# Reading an antibody interface on a STAS domain protein

The target, a STAS domain-containing protein from Sphingomonadaceae: MPIRLFKRKAVLSGEVDVETAETLHAWLIEAPGRTIDLGGCTHIHPACVQVVLASGAPVLALPADADLHGWLAPLFSPD

The starting antibody Fv: VH: QVQLQQSGAELARPGASVKLSCKATGYTSDFHMMQWVKQRPGQGMEWIGAIFEYYGTTRYTQKFKGKATLTADKSSSTAFMQLRSLASEDSAVYYCARVVFRGFGFTELYWGQGTTLTVSS VL: QAVVTQESALTTSPGETVTLTCRSSTGAGALIYGGNWVQEKPDHLFTGLIGGGNKRNPGVPARFSGSLIGDKAALTITGAQTEDEAIYFCALLRRARLVFGGGTKLTVL

Predicted complex (target, then binder):
């Protein structure tokens, strides 16, 4: 499953496509204070990366895959 | 190969606005990020902001909020920076820089040739 | 706010190996994927040399290499040439922003 929505956390996994980005976007605008876990992603569509960037939501985990980690770490590094 | 071509030198009066451009060629990517940098003599490199061209998401240094506005035209692969309410401290060379993601954690940073802005009374 | 620190100046001679260093206040981890080396030559000519993952940009001479040494990013010029006299910036891409060091002026005598 590419996205699982909990009360205050979205967990993304596998291949995250544009439809998943739209689902995530709708969920993020419903309420503030939500967080995102990207640790399970094996692919992530650029639309989803920009949804996460625009939301300002904290990113709790990044993928272990070196390609994705290297792409996302400069964008979403924790403080 | 990625190339960034910036618009030509600008001469402006205090209080005016100017719109600088940066056209990218030689690369197609699903994710585009353009950075903007200011360099004044003796001041080093100052980051202004960035634009992510897919949805037009922007980031700015606090100093440049209200001073700079970043936009992009995806059809022409051109990014723009408008500077408003120009003053003498805005005289500088302005660079665009593009971050290119190559996979496997590799990135490349490409630079435009710079645009000189002179603000004089 | 991340702070990037570099040597202000270094001197070398043609044929020598010289190493420039870059430290980030956010630690060496940030430099692995976000660290970039940029060369500034006269007339504001900026060239990206080494990018994230220590990858050499296309067309950059093989004498330039990037690495991590301890908690620092390092730019090594193996067999420096007189044309390598320039200012070298460490630029960190972090949280979608570029953070610049003060630059290292390399003199090749």
């Amino acid at each position: 499953m590419p996205i699982r929505l909990f009360k205050r956390k979205a967990v993304l996994s596998g291949e995250v496509d544009v439809e998943t980005a739209e689902t995530l976007h709708a969920w993020l605008i419903e309420a503030p204070g939500r967080t995102i876990d990207l640790g399970g992603c094996t692919h992530i569509h650029p639309a989803c990366v920009q949804v996460v960037l625009a939301s300002g939501a904290p990113v709790l985990a990044l993928p272990a895959d070196a390609d994705l980690h290297g792409w996302l770490a400069p964008l979403f590094s924790p403080d | 190969q990625v190339q960034l071509q910036q618009s030509g030198a600008e001469l402006a009066r205090p209080g005016a606005s100017v719109k600088l451009s940066c056209k990218a060629t030689g690369y197609t990517s699903d994710f585009h990020m353009m950075q903007w940098v200011k360099q004044r003599p003796g001041q080093g490199m100052e980051w202004i902001g960035a634009i992510f061209e897919y949805y037009g998401t922007t980031r700015y240094t606090q100093k440049f909020k209200g001073k700079a506005t970043l936009t992009a035209d995806k059809s022409s692969s051109t990014a723009f920076m408008q500077l408003r309410s120009l003053a003498s401290e805005d005289s500088a060379v302005y660079y665009c820089a593009r971050v290119v993601f190559r996979g496997f954690g590799f990135t490349e940073l490409y630079w435009g040739q710079g645009t000189t802005l002179t603000v004089s009374s | 706010q991340a702070v990037v620190t570099q040597e202000s100046a270094l001197t070398t001679s043609p044929g020598e190996t010289v190493t420039l260093t870059c430290r980030s206040s956010t630690g060496a981890g940030a430099l692995i994927y976000g660290g970039n080396w940029v060369q500034e030559k006269p007339d504001h000519l900026f060239t990206g040399l080494i990018g994230g993952g220590n990858k050499r940009n296309p067309g950059v001479p093989a004498r330039f290499s990037g690495s991590l040494i301890g908690d620092k990013a390092a730019l090594t010029i193996t067999g420096a040439q007189t044309e390598d006299e320039a200012i070298y910036f460490c630029a960190l891409l972090r949280r979608a922003r570029l953070v610049f060091g003060g630059g290292t002026k390399l003199t090749v005598l």

The site centres on two helical stretches of the target, Pro46 to Ser55 and Ala66 to Leu75, and their flanking loops. At the start, the heavy chain covers the first stretch and reaches across to the second, while the light chain follows the second into the tail ending at Asp79. Numbering is sequential along each chain, not by an antibody scheme.

Every structure and outcome here is computed, and none has been measured. Each variant is built on the best design so far, the working design, and compared with it.

## Tyrosines of CDR-H2 and CDR-L1

Q: Does heavy-chain p.Tyr55Leu with light-chain p.Ala96Leu weaken or strengthen the predicted grip?

A: It weakens it greatly. Tyr55 lies against target Ala47, Gln50 and Val51 and hydrogen-bonds to Gln50, while Ala96 pairs backbones with target Pro74. The variant has no reliable pose, so neither substitution can be singled out.

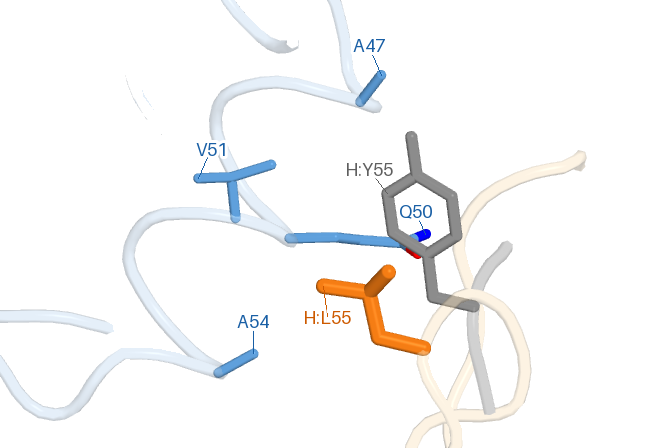
Heavy-chain p.Tyr55Leu near target Ala47, Gln50, Val51 and Ala54, with the old side chain gray, the new one orange and target residues blue. Throughout, dashed lines are the polar contacts of just the one model drawn; the discussion ignores those that don't recur across predictions.

Q: Would heavy-chain p.Tyr54Thr with light-chain p.Tyr33Leu strengthen binding?

A: No, predicted binding is far weaker. Tyr54 rests on target Ala47 and Gln50, and Tyr33 on His69, Gly70 and Pro74. Without these rings the antibody cannot be placed with confidence. Lost aromatic surface is a plausible cause.

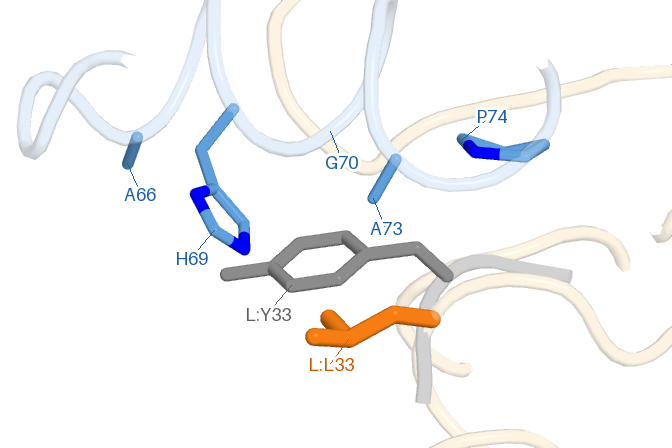
Light-chain p.Tyr33Leu, laid onto the earlier pose, near target His69, Gly70 and Pro74.

## CDR-H3 between His43 and Trp71

Q: Would heavy-chain p.Gly103Glu be a step backward?

A: No, it is a large predicted step forward. Glycine only grazes target Asp67, whereas glutamate hydrogen-bonds to His43 and packs against Pro46. Its carboxylate is a natural partner for histidine and may anchor the loop.

The pose shifts too. Heavy-chain Phe31 trades target Val49 and Gln50 for His45 and Ala47, Tyr55 gains Ala54, and Tyr54 leaves Ala47. This becomes the working design.

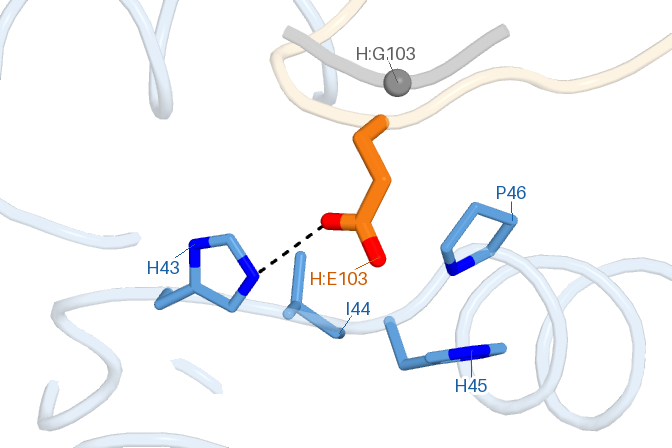
Heavy-chain p.Gly103Glu, with the old binder laid onto the new pose, near target His43, His45 and Pro46.

Q: Do heavy-chain p.Gly105Ser and p.Phe106Ile give the target a stronger partner?

A: No, a much weaker one is predicted. Serine packs against target Trp71, which glycine only brushes. Isoleucine skims the same ring, where phenylalanine has no lasting target contact. These small gains do not explain the drop, and the pair is set aside.

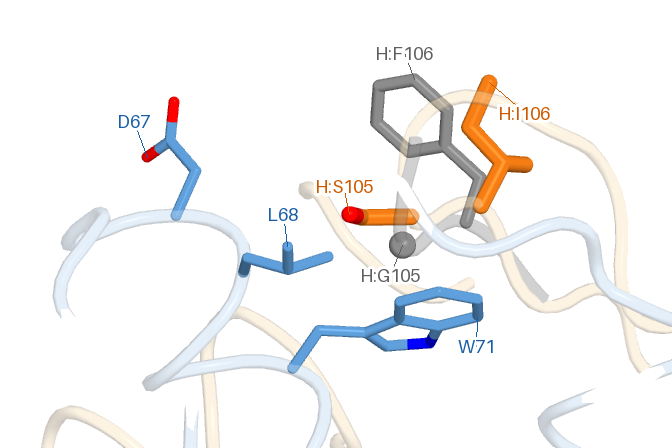
Heavy-chain p.Gly105Ser and p.Phe106Ile near target Asp67, Leu68 and Trp71.

## CDR-H1 and the surrounding loops

Q: Is the binder improved by heavy-chain p.Tyr55Phe?

A: It appears not; predicted binding worsens. Phenylalanine keeps tyrosine's contacts with target His25, Val51 and Ala54 but loses Gln50. Only a hydroxyl differs, so that group may help seat the ring. Tyr55 stays.

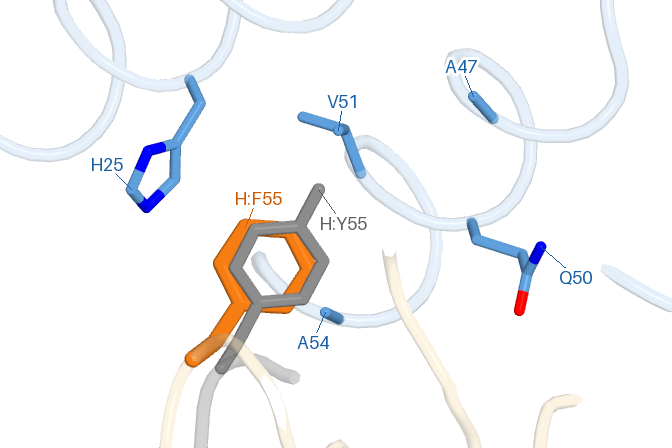
Heavy-chain p.Tyr55Phe near target His25, Gln50, Val51 and Ala54.

Q: Does heavy-chain p.Phe31Tyr loosen or tighten the grip?

A: Neither, the predicted grip is essentially unchanged. Both rings cover target His45, Pro46 and Ala47, and the hydroxyl finds no new partner. The working design stands.

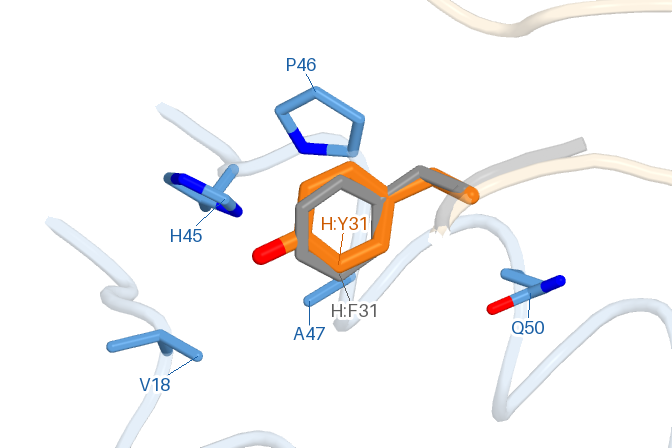
Heavy-chain p.Phe31Tyr near target His45, Pro46 and Ala47.

Q: Would light-chain p.Tyr33Asp strengthen the hold on the target?

A: No, it weakens the modelled hold. Tyrosine lies against target Gly70 and Trp71, which the short, charged aspartate hardly reaches, probably leaving that surface poorly covered. Heavy-chain Glu103 also moves its hydrogen bond from target His43 to His45, and Thr107 gains one to Trp71. Tyr33 stays.

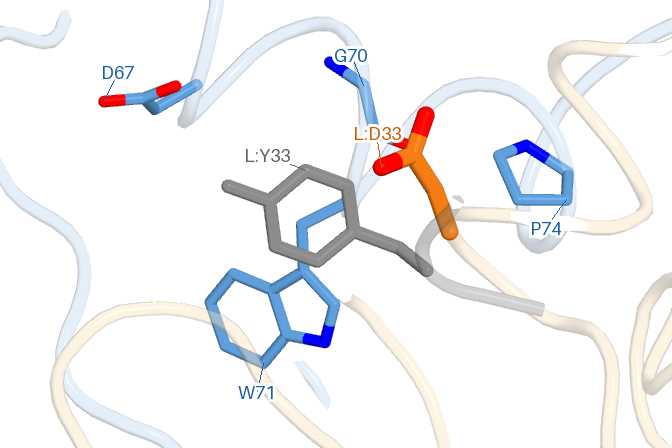
Light-chain p.Tyr33Asp near target Asp67, Gly70 and Trp71.

Q: Would heavy-chain p.Phe31Tyr and p.His32Gly with light-chain p.Arg95Asn be a setback?

A: No, a predicted step forward, and all three are carried on. Tyr31 covers the same residues as phenylalanine, and Gly32 keeps the backbone hydrogen bond to target Gln50. Asn95 retains the backbone pairing with Pro74 and adds a hydrogen bond to the Ser77 backbone. Light-chain Tyr33 gains one to target Asp67.

Since p.Phe31Tyr alone is neutral, the benefit probably involves the other substitutions, but their shares are unknown.

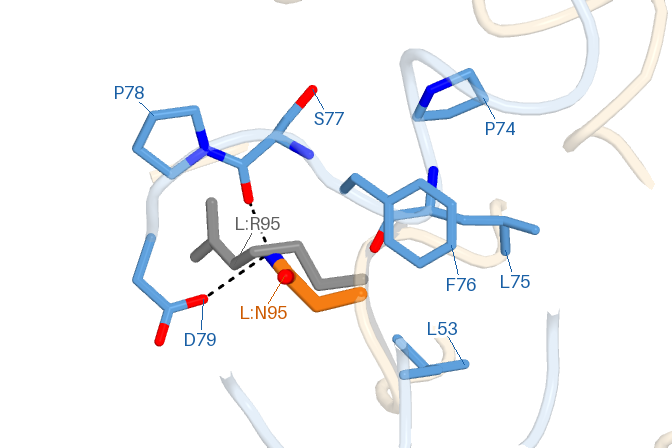
Light-chain p.Arg95Asn near target Pro74, Leu75 and Ser77.

## The Ala54 and Trp71 patches

Q: Do heavy-chain p.Phe52Leu and p.Gly105Ile with light-chain p.Arg94Tyr make a stronger partner?

A: No, a far weaker one in the prediction. Phe52 sits on target Leu53 and Ala54, while leucine swaps Leu53 for Gln50. Ile105 packs against Trp71 where glycine only grazes it. Tyr94 touches Pro74 and Ser77 but gives up arginine's hydrogen bond to the Pro78 backbone. Heavy-chain Asp30 also loses its bond to target Gln50. Any of these could contribute.

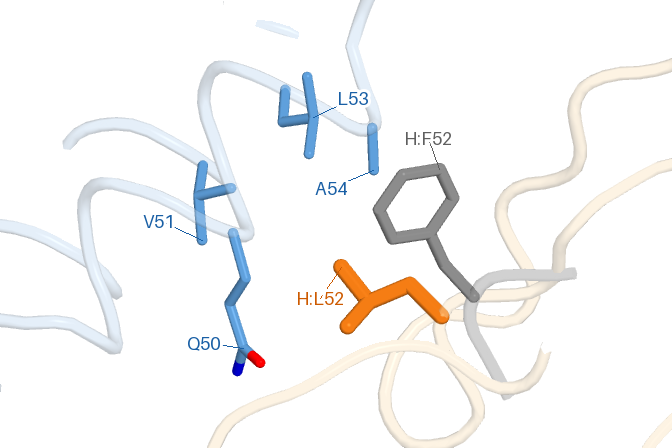
Heavy-chain p.Phe52Leu near target Gln50, Leu53 and Ala54.

Q: Is the binder improved by heavy-chain p.Phe52Leu, p.Gly105Tyr and p.Thr107Ala?

A: It appears not; predicted binding falls sharply. Leu52 again leaves target Leu53, this time for Gln50 and Val51. Tyr105 reaches Leu68, Trp71 and the Ile44 backbone, but Ala107 forfeits threonine's hydrogen bond to Trp71. Heavy-chain Tyr31 moves off target His45 and Pro46 toward Val18 and Glu22.

This variant and the previous one share Leu52 and a bulky residue 105, so both are suspects. Neither variant is kept.

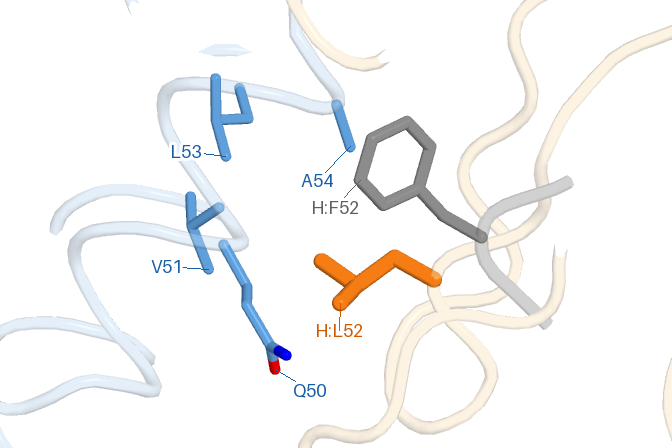
Heavy-chain p.Phe52Leu near target Gln50, Val51, Leu53 and Ala54.

Q: In the present working design, do heavy-chain p.Gly105Ser and p.Phe106Ile weaken or strengthen the grip?

A: They strengthen the predicted grip, and both are kept. As before, Ser105 packs against target Trp71 and Ile106 only skims it. Heavy-chain Tyr31 gains contact with target Gln50, while Asp30 loses its backbone bond there.

The same pair scores far worse before the substitutions at heavy-chain 31 and 32 and light-chain 95. Its effect appears to depend on that background, though the contacts do not show why.

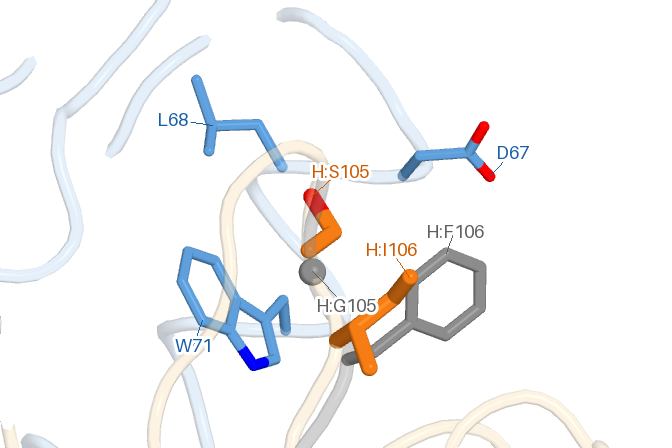
Heavy-chain p.Gly105Ser and p.Phe106Ile beside target Asp67, Leu68 and Trp71.

## From the target's tail to its histidines

Q: Would light-chain p.Asn95Val strengthen binding?

A: No, predicted binding is much weaker. Valine keeps the backbone pairing with target Pro74 but loses the hydrogen bond to the Ser77 backbone, and heavy-chain Phe104 leaves target His43. The tail's exposed backbone seems to suit a polar side chain, so Asn95 stays.

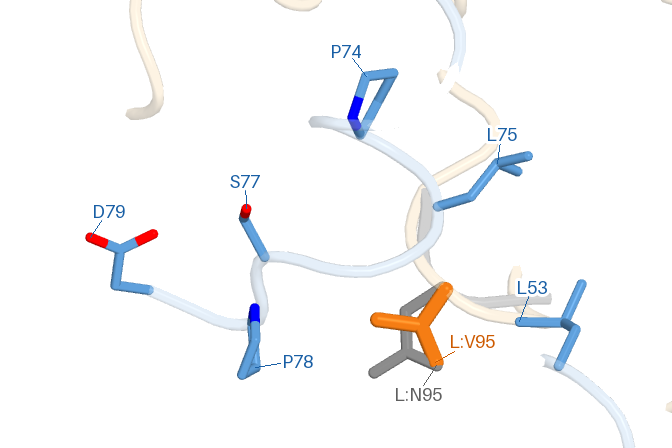
Light-chain p.Asn95Val near target Pro74, Leu75 and Ser77.

Q: Would heavy-chain p.Tyr31Val be a step backward?

A: Yes, predicted binding worsens greatly. Tyrosine spans target His45, Pro46, Ala47 and Gln50, while valine reaches only Gln50. Heavy-chain Phe101 also loses target Pro46 and Val49, and Arg59 its bond to the Ala54 backbone. The ring, which stays, probably steadies the wider interface.

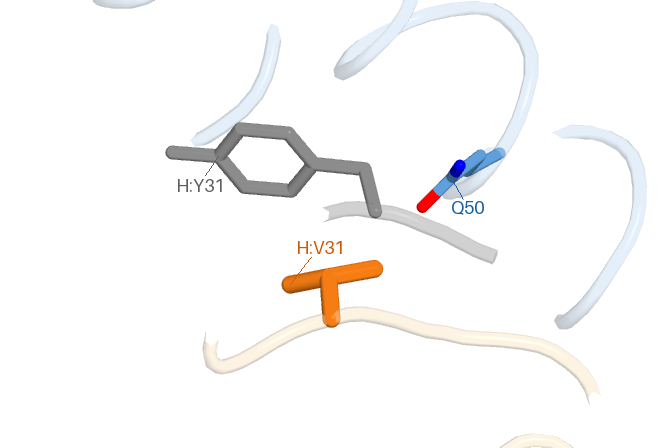
Heavy-chain p.Tyr31Val, with the old binder laid onto the new pose, near target Gln50.

Q: Do heavy-chain p.Thr57Ala, p.Phe104Tyr and p.Ser105Thr give the target a stronger partner?

A: No, a weaker one is expected, and none is kept. Ala57 sits closer to target Ala54, Tyr104 keeps phenylalanine's contact with His43, and Thr105 adds Asp67 alongside Trp71. However, heavy-chain Glu103 loses its hydrogen bond to target His43, which may outweigh the extra packing.

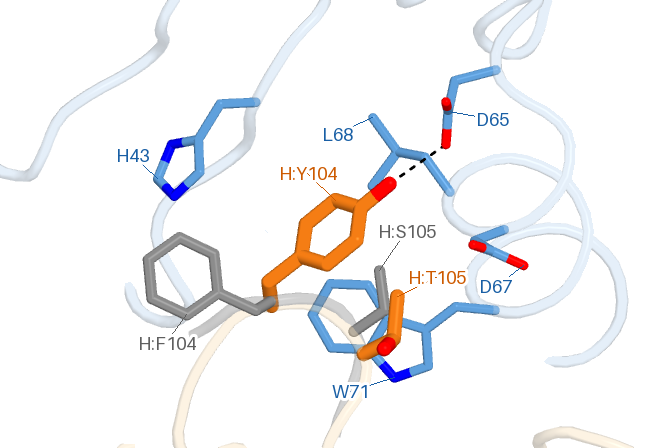
Heavy-chain p.Ser105Thr and p.Phe104Tyr near target His43, Asp67 and Trp71.

Q: Is the binder improved by heavy-chain p.Tyr31Val and p.Tyr55Met with light-chain p.Asn95Met?

A: It appears not; predicted binding is far worse. Val31 gives up target His45 and Pro46, and Met55 loses Gln50. Met95 pairs with the Leu75 backbone and touches Phe76, abandoning the bonds to Pro74 and Ser77. Since p.Tyr31Val is very costly alone, the methionines' effects remain unclear.

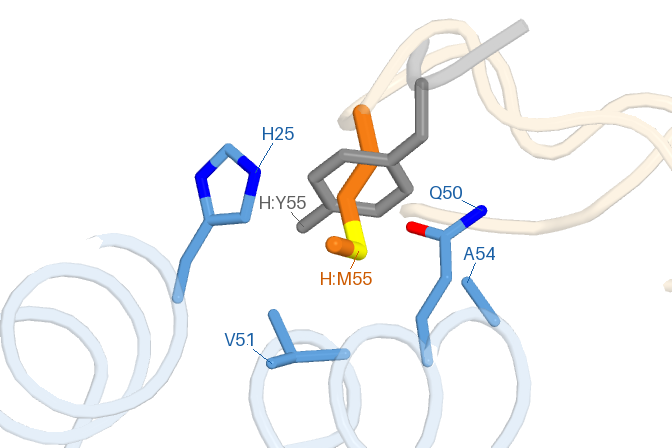
Heavy-chain p.Tyr55Met near target His25, Gln50, Val51 and Ala54.

## What the target wants

The best design carries heavy-chain p.Phe31Tyr, p.His32Gly, p.Gly103Glu, p.Gly105Ser and p.Phe106Ile, plus light-chain p.Arg95Asn. It is predicted to bind far better than the start, with a confidently modelled interface.

Its sequence: VH: QVQLQQSGAELARPGASVKLSCKATGYTSDYGMMQWVKQRPGQGMEWIGAIFEYYGTTRYTQKFKGKATLTADKSSSTAFMQLRSLASEDSAVYYCARVVFREFSITELYWGQGTTLTVSS VL: QAVVTQESALTTSPGETVTLTCRSSTGAGALIYGGNWVQEKPDHLFTGLIGGGNKRNPGVPARFSGSLIGDKAALTITGAQTEDEAIYFCALLRNARLVFGGGTKLTVL

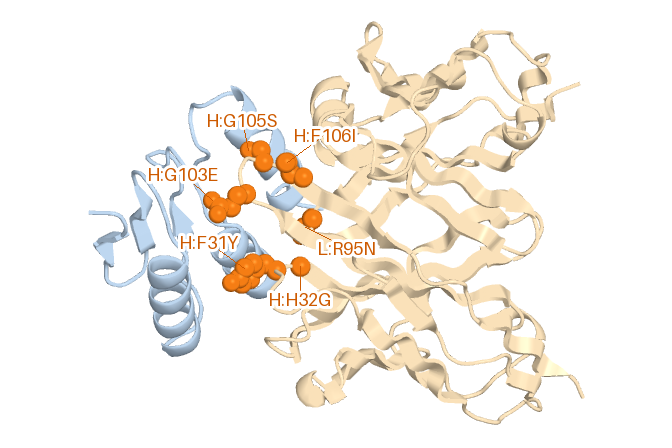
The final complex, with the target pale blue, the binder pale orange and side chains that differ from the start as orange spheres.

The predictions favor glutamate at heavy-chain 103, facing target His43, and an aromatic ring at heavy-chain 31 over His45 to Ala47. They favor tyrosine at heavy-chain 55 against target Gln50 and Val51, and at light-chain 33 against Gly70 and Trp71. Light-chain 95 does best with a polar residue such as asparagine, bonding to the tail's backbone.

Other supports are not tested alone. Heavy-chain Phe52 and Phe101 cover the hydrophobic surface around target Leu53, heavy-chain Thr107 bonds to Trp71, and light-chain Arg94 pairs with Asp79. Heavy-chain Ser105 with Ile106 helps only in the later background.

The predictions argue against shrinking the interface rings, putting valine at light-chain 95 or disturbing the bond to target His43. Be wary of bulk at heavy-chain 105 too, since every variant with something larger than serine there fares worse, though always alongside other substitutions.